Reading a nanobody interface with an M23 peptidase domain

The target is a peptidase M23 domain-containing protein from Pseudomonadota, and the sequence used here may be a single domain of it. The site spans strands and neighbouring loops, and mixes hydrophobic side chains with glycines and charged residues.

Target sequence: MQWLWPTQGTLLERFDPSDVTRKGIKIGGSAGQAVKAAEAGDVVYAGSGLLGYGRLIIIKHNQNYLSAYGHNRKLLVKEGDRVAKGARIAEMGSKGTGGAMLHFEIRRNGVPMDPLKVVRPSS

Starting binder, a 117-residue nanobody: EVQLVESGGGLVQPGRSLTLSCAASGSISSLDLMGWYRQAPGKQRELVAAIILSFTFYADSVKGRFTISRDNAKNSIYLQMNSLRPEDTALYYCARARRSDYRRLYWGQGTQVTVSS

Predicted starting complex, target first:
């Protein structure tokens, strides 16, 4: 399993296991830019019912791994879709009035993990 | 239709802890969006915390102090509230959005939490 960096941009916030608000990373970019699936999988959630994460996608990659893509302004997939690695799944949005950014999480067996340990930005 | 019943509210001093429970009368799917909302006097009802699958979400005002959890075997969700403050005083509601329509919320009757010295 090789994870793809899900969107162009710079790291704004790092994972912190002691902070309930830092269970992933935040990647800055431009509003509307492509958000891509970091790995192939099935879309198991696509919606906007939760404050604080905007429009959210959750992808199930296998029995062990889920990924989440938050703060999108537009979703390009729906629940039940199968997506390939690198597929465009959303357009980047923002949290509130802040700049454009993606909130990105990986869960292994339900436990949040530091995405930077398995996803490498392009060098 | 699944009914939601909250419990665990009460009067507590600042800095103390409470655990709220929300029991569902039937099976709830891990793909249902479950959450806790609160409404203080004179304020609009606001999301406190939510859970879907293993993913949790928190309002900024409660981050680091509150933890939502789910026990699928008991058809229940919980809200652990630590380091309580007077501004946490509110009627707390359990809410469910079914996988089939996340825009429609089903509510419990609420449980009162009062934080006062």
């Amino acid at each position: 399993m090789q994870w793809l960096w899900p969107t162009q941009g710079t790291l704004l916030e790092r994972f912190d296991p002691s902070d309930v608000t830092r269970k992933g990373i935040k990647i800055g970019g431009s509003a509307g830019q492509a958000v891509k699936a970091a790995e192939a999988g099935d879309v198991v959630y696509a919606g906007s019912g939760l404050l604080g994460y905007g429009r959210l996608i959750i992808i199930k990659h296998n029995q062990n791994y889920l990924s989440a893509y938050g703060h999108n302004r537009k979703l390009l997939v729906k629940e039940g879709d199968r997506v390939a690695k690198g597929a465009r799944i959303a357009e980047m949005g923002s949290k509130g009035t802040g700049g454009a950014m993606l909130h990105f999480e990986i869960r292994r067996n339900g436990v949040p993990m530091d995405p930077l340990k398995v996803v490498r930005p392009s060098s | 239709e699944v009914q939601l019943v909250e419990s665990g509210g009460g009067l507590v001093q600042p800095g103390r802890s409470l655990t709220l429970s929300c029991a569902a009368s039937g099976s709830i799917s891990s793909l249902d969006l479950m959450g806790w909302y609160r409404q203080a006097p004179g304020k609009q009802r606001e999301l406190v915390a939510a859970i879907i699958l293993s993913f949790t979400f928190y309002a900024d005002s409660v981050k680091g102090r509150f933890t939502i959890s789910r026990d699928n075997a008991k058809n229940s969700i919980y809200l652990q509230m630590n380091s309580l403050r007077p501004e946490d005083t509110a009627l707390y509601y359990c809410a469910r959005a079914r996988r089939s329509d996340y825009r429609r919320l089903y509510w419990g009757q609420g449980t009162q939490v009062t934080v006062s010295s």

Residues are numbered sequentially along each chain, not by an antibody scheme, and CDR1 to CDR3 are the binder's variable loops. All structures and outcomes here are computed predictions, untested by experiment. Each design makes one edit to the running best, initially the starting binder.

1. Binder Arg99, in CDR3, forms a salt bridge with target Glu79. What is the expected effect of phenylalanine in place of Arg99? Binding probably diminishes, so arginine stays. The variant has no reliable modelled pose, but an uncharged ring cannot form a salt bridge, which may explain the loss.

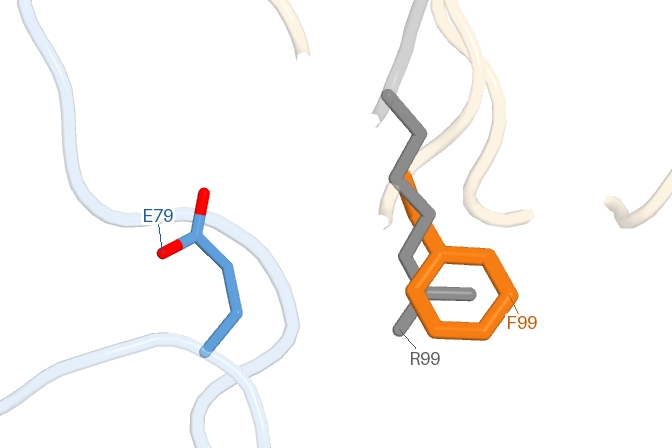
Phenylalanine in place of binder Arg99 near target Glu79, with the old side chain gray, the new one orange and the target blue. Only one of the repeated predictions is pictured each time, with dashes for its possible hydrogen bonds; only those that persist from model to model count as bonds in the text.

2. Binder Ser54, in CDR2, rests against target Gly110 and hydrogen-bonds through its backbone to target Arg107. Does tryptophan in place of Ser54 give better affinity than the running best has? No, predicted affinity is poorer. The new contacts are uncertain, though so large a ring may not fit where serine sits.

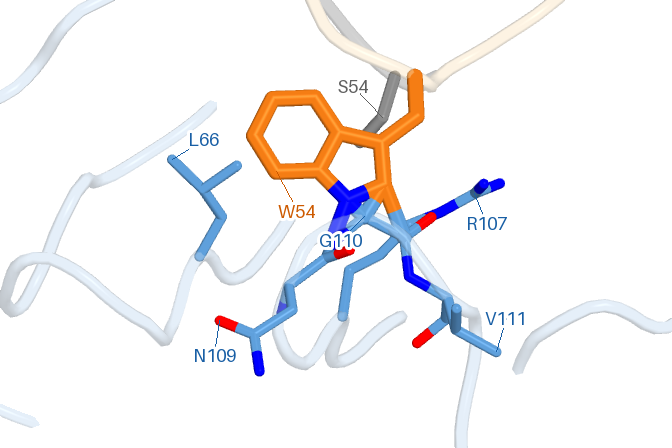
Tryptophan in place of binder Ser54, with target Leu66, Arg107 and Gly110.

3. Binder Phe55, in CDR2, lies against target Ile58, Leu66, Ala68, Glu105 and Arg107, all on strands. Can you order valine in place of Phe55 without worrying about losing binding? No, binding is predicted to drop. Valine cannot be placed with confidence, and is probably too short to cover the same surface.

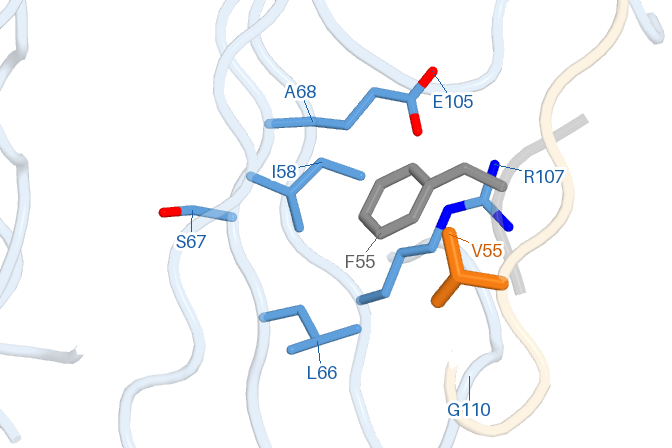
Valine in place of binder Phe55, with target Ile58, Leu66, Ala68, Glu105 and Arg107.

4. How does isoleucine in place of binder Phe55, on that same strand surface, compare with the running best? It probably underperforms, and phenylalanine stays. No dependable pose emerges, but isoleucine is strongly hydrophobic, so the result suggests that the ring's size or flat shape matters too.

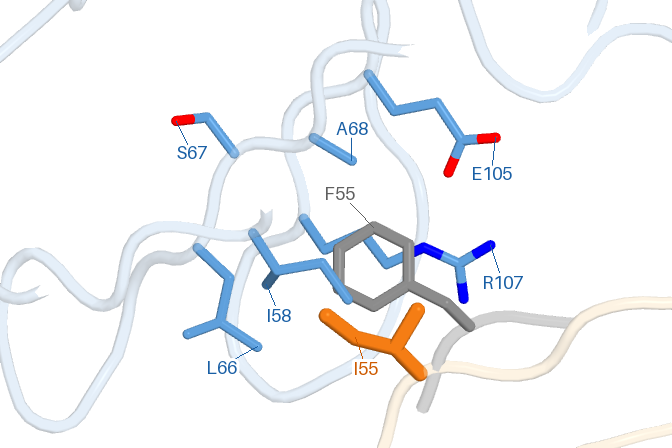
Isoleucine in place of binder Phe55, with target Ile58, Leu66, Ala68, Glu105 and Arg107.

5. Is it true that glycine in place of binder Arg99, the partner of target Glu79, would impair recognition? True, recognition is predicted to suffer, and the starting binder remains the running best. The bound arrangement is uncertain. Glycine may loosen the loop, but the simpler inference is that, like phenylalanine, it lacks the positive charge.

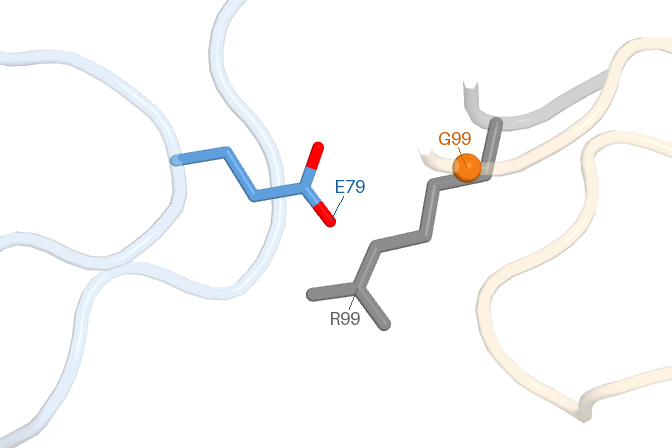
Glycine in place of binder Arg99, with target Glu79.

6. Binder Ile52, in CDR2, touches target Tyr45. What should we expect from leucine in place of Ile52? Predicted binding improves, and this design becomes the running best. Leucine still touches Tyr45. Elsewhere, binder Leu33 loses contact with target Leu50, and binder Lys63 is no longer close to the like charge of target Lys95. Branching farther from the backbone may let the binder settle more comfortably, though the contacts do not establish the cause.

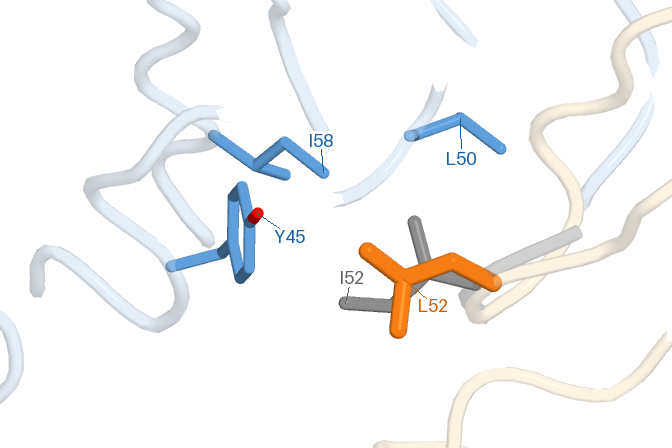
Leucine in place of binder Ile52, with target Tyr45, Leu50 and Ile58.

7. Does aspartate in place of binder Leu52, against target Tyr45, give better affinity? No, predicted affinity is far poorer, and leucine is kept. The variant finds no convincing pose. A likely reason is the cost of stripping water from a carboxylate to set it among hydrophobic side chains.

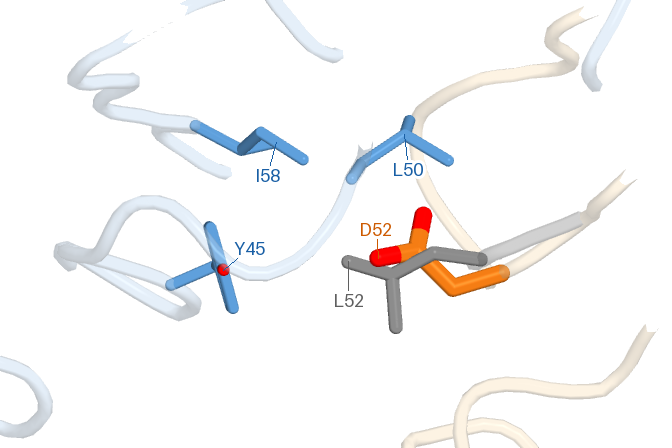
Aspartate in place of binder Leu52, laid onto the earlier design's pose, with target Tyr45, Leu50 and Ile58.

8. In the running best, binder Phe55 meets target Tyr53, Ile58, Ala68, Glu105 and Arg107. Can you put histidine in place of Phe55 without losing binding? No, binding is expected to fall sharply. Its contacts cannot be trusted, but histidine is a smaller, more polar ring. Together with valine and isoleucine, it suggests that this spot prefers a side chain that is at once broad, flat and hydrophobic.

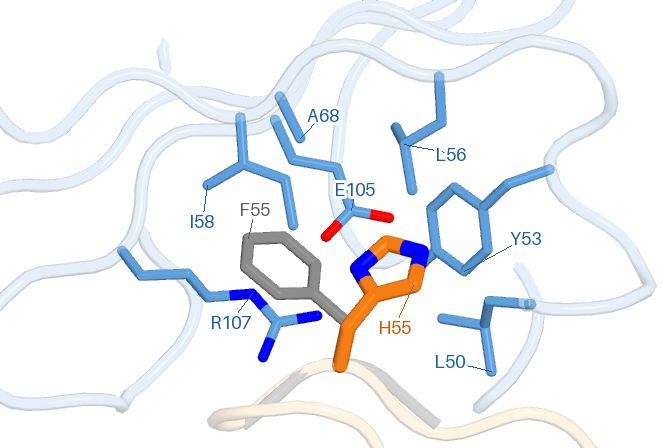
Histidine in place of binder Phe55, laid onto the earlier design's pose, with target Tyr53, Ile58, Ala68, Glu105 and Arg107.

9. Binder Ser54 retains its earlier contacts and now also hydrogen-bonds through its hydroxyl to target Arg107 and the backbone of target Gly110. How does alanine in place of Ser54 compare? It probably matches the running best, which keeps serine. Alanine preserves the backbone bond to Arg107 and the contact with Gly110. The hydroxyl's bonds seem to add little on balance, perhaps because they only replace bonds to water.

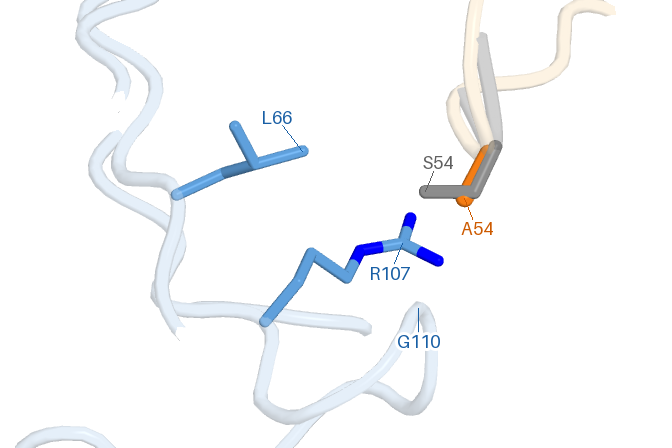
Alanine in place of binder Ser54, with target Leu66, Arg107 and Gly110.

10. Would threonine in place of binder Ser54, beside target Arg107 and Gly110, impair recognition? No, recognition is predicted to improve, and the edit is carried forward. Threonine makes the same contacts as serine, so these do not explain the gain. Its extra methyl group may steady the loop or fill a little space.

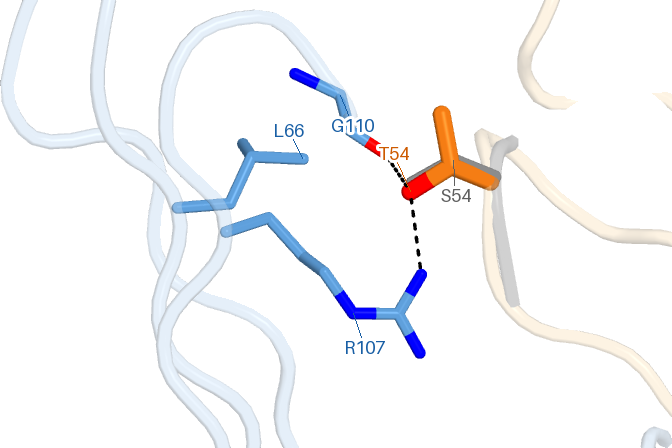
Threonine in place of binder Ser54, with target Leu66, Arg107 and Gly110.

11. Binder Phe57, in CDR2, lies on target loop residues Leu51 and Gly52. What is the expected outcome of tyrosine in place of Phe57? Binding is probably unchanged, and phenylalanine stays. Tyrosine touches the same residues, suggesting that the shared ring does the work while the hydroxyl is simply tolerated.

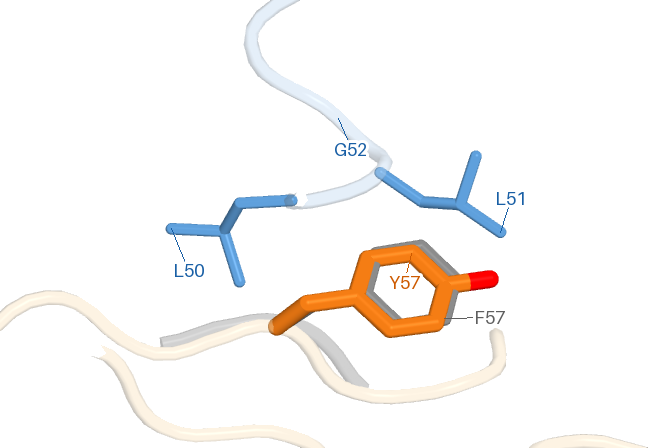
Tyrosine in place of binder Phe57, with target Leu50, Leu51 and Gly52.

12. Binder Thr54 hydrogen-bonds to target Arg107 and Gly110. Does glutamate in place of Thr54 give better affinity? No, computed affinity is poorer. Glutamate keeps the backbone bond to Arg107 and still touches Gly110, but loses the hydroxyl's bonds and forms no salt bridge with the arginine. Since alanine manages without serine's hydroxyl, glutamate's length or charge may be part of the cost. A nearby opposite charge does not guarantee a pairing.

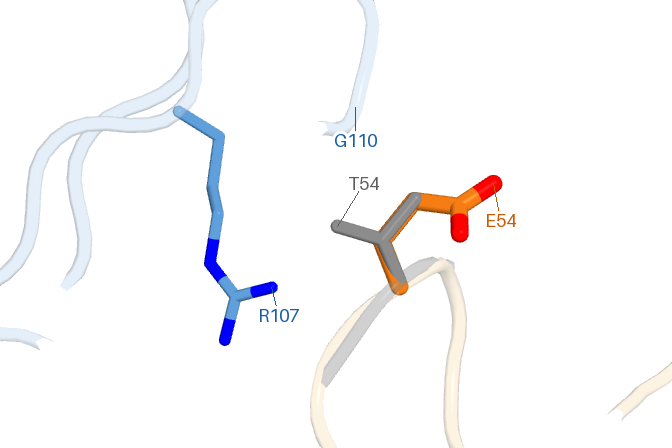
Glutamate in place of binder Thr54, with target Arg107 and Gly110.

13. Binder Arg99 still pairs with target Glu79. Can you order tryptophan in place of Arg99 and expect to keep binding? No, predicted binding drops. Tryptophan makes no lasting contact with the target. As with phenylalanine and glycine, nothing appears to make up for the salt bridge.

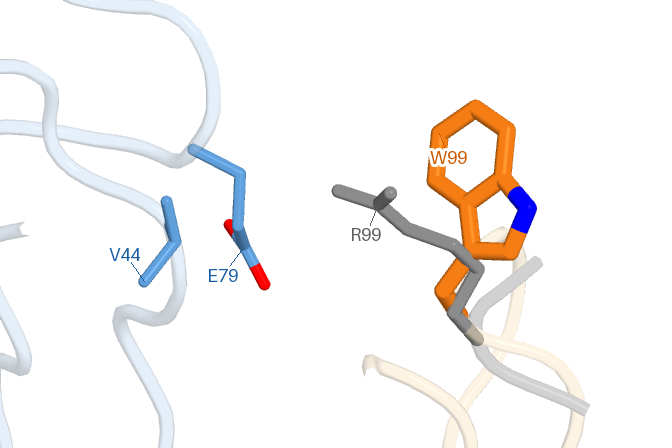
Tryptophan in place of binder Arg99, with target Val44 and Glu79.

14. Binder Leu33, in CDR1, touches target Gly49. How does isoleucine in place of Leu33 fare against the running best? It probably outperforms it, and becomes the new running best. Isoleucine reaches target Leu50 as well as Gly49, while binder Leu52 gains contact with target Ile58. The changed branching plausibly lets these hydrophobic surfaces fit more closely.

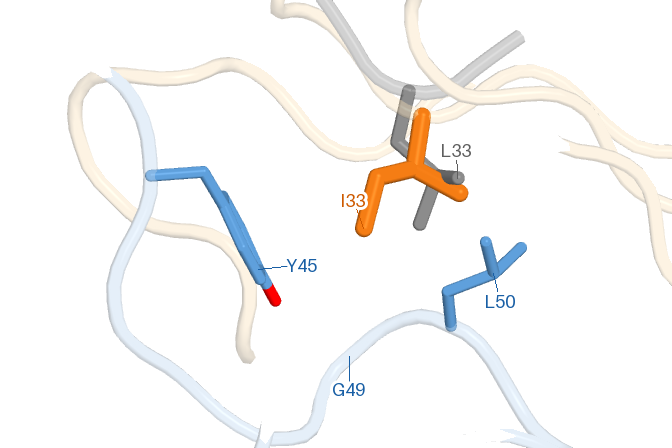
Isoleucine in place of binder Leu33, with target Tyr45, Gly49 and Leu50.

15. Is it true that tryptophan in place of binder Thr54, which bonds to target Arg107 and Gly110, would impair recognition? True, and the predicted loss is large, so threonine stays. As when tryptophan replaces serine, no reliable pose results. Crowding is again the likely cause.

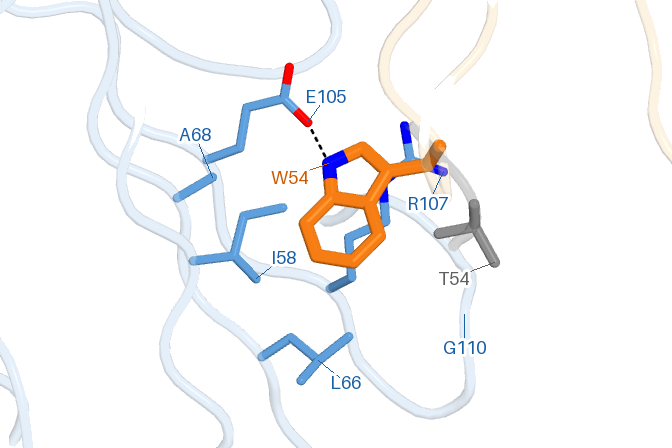
Tryptophan in place of binder Thr54, with target Ile58, Leu66, Arg107 and Gly110.

16. What should we expect from methionine in place of binder Phe57, whose ring covers target Leu51 and Gly52? Predicted binding diminishes, and the edit is set aside. Methionine touches target Leu50 and Leu51 but leaves Gly52, and binder Thr54 loses its backbone bond to target Arg107. A flat ring, whether phenylalanine or tyrosine, may seat CDR2 better than a flexible chain does.

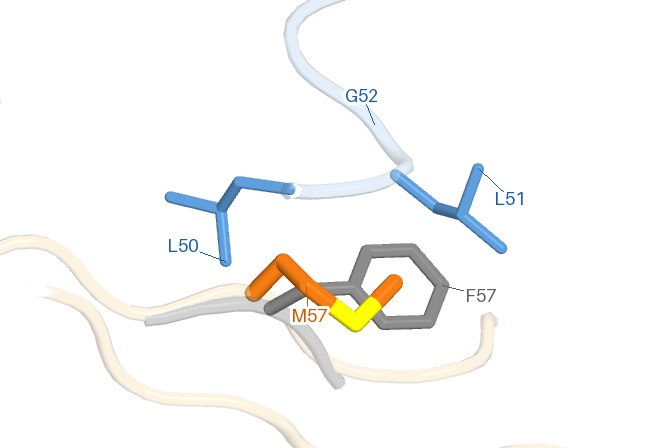
Methionine in place of binder Phe57, with target Leu50, Leu51 and Gly52.

The best overall is design 14, which carries isoleucine in place of Leu33, leucine in place of Ile52 and threonine in place of Ser54. It is predicted to be far better than the starting binder, and its interface is modelled with confidence.

Final sequence: EVQLVESGGGLVQPGRSLTLSCAASGSISSLDIMGWYRQAPGKQRELVAAILLTFTFYADSVKGRFTISRDNAKNSIYLQMNSLRPEDTALYYCARARRSDYRRLYWGQGTQVTVSS

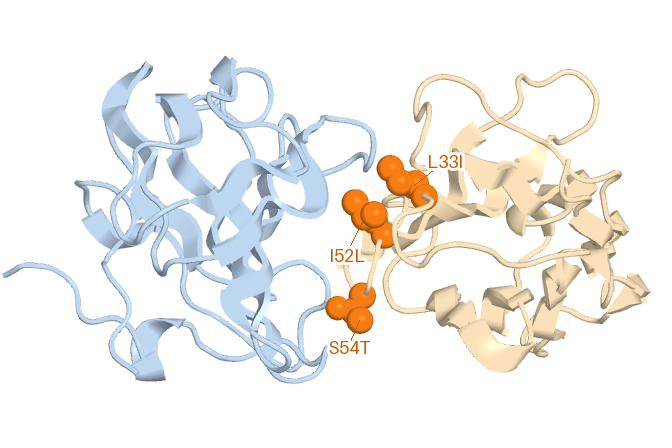
The whole final complex, with the target pale blue, the binder pale orange and the side chains that differ from the start as orange spheres.

The predictions favor a largely hydrophobic interface centred on CDR2. On the binder, they prefer phenylalanine at 55, against target Tyr53, Ile58, Ala68, Glu105 and Arg107, and phenylalanine or tyrosine at 57, over target Leu51 and Gly52. Shape matters even between isomers: leucine is favored at binder position 52, against target Tyr45, Leu50 and Ile58, but isoleucine at 33, against target Gly49 and Leu50. Binder Leu31, Leu47, Leu53, Lys63 and Tyr102 also touch the target, though no edit tests them.

For polar contacts, the predictions favor arginine at binder position 99 to pair with target Glu79, and a small residue at 54 beside target Arg107 and Gly110, with threonine the best of those tried. They argue against giving the binder aspartate at 52, tryptophan or glutamate at 54, smaller or more polar side chains at 55, methionine at 57, or glycine or an aromatic ring at 99.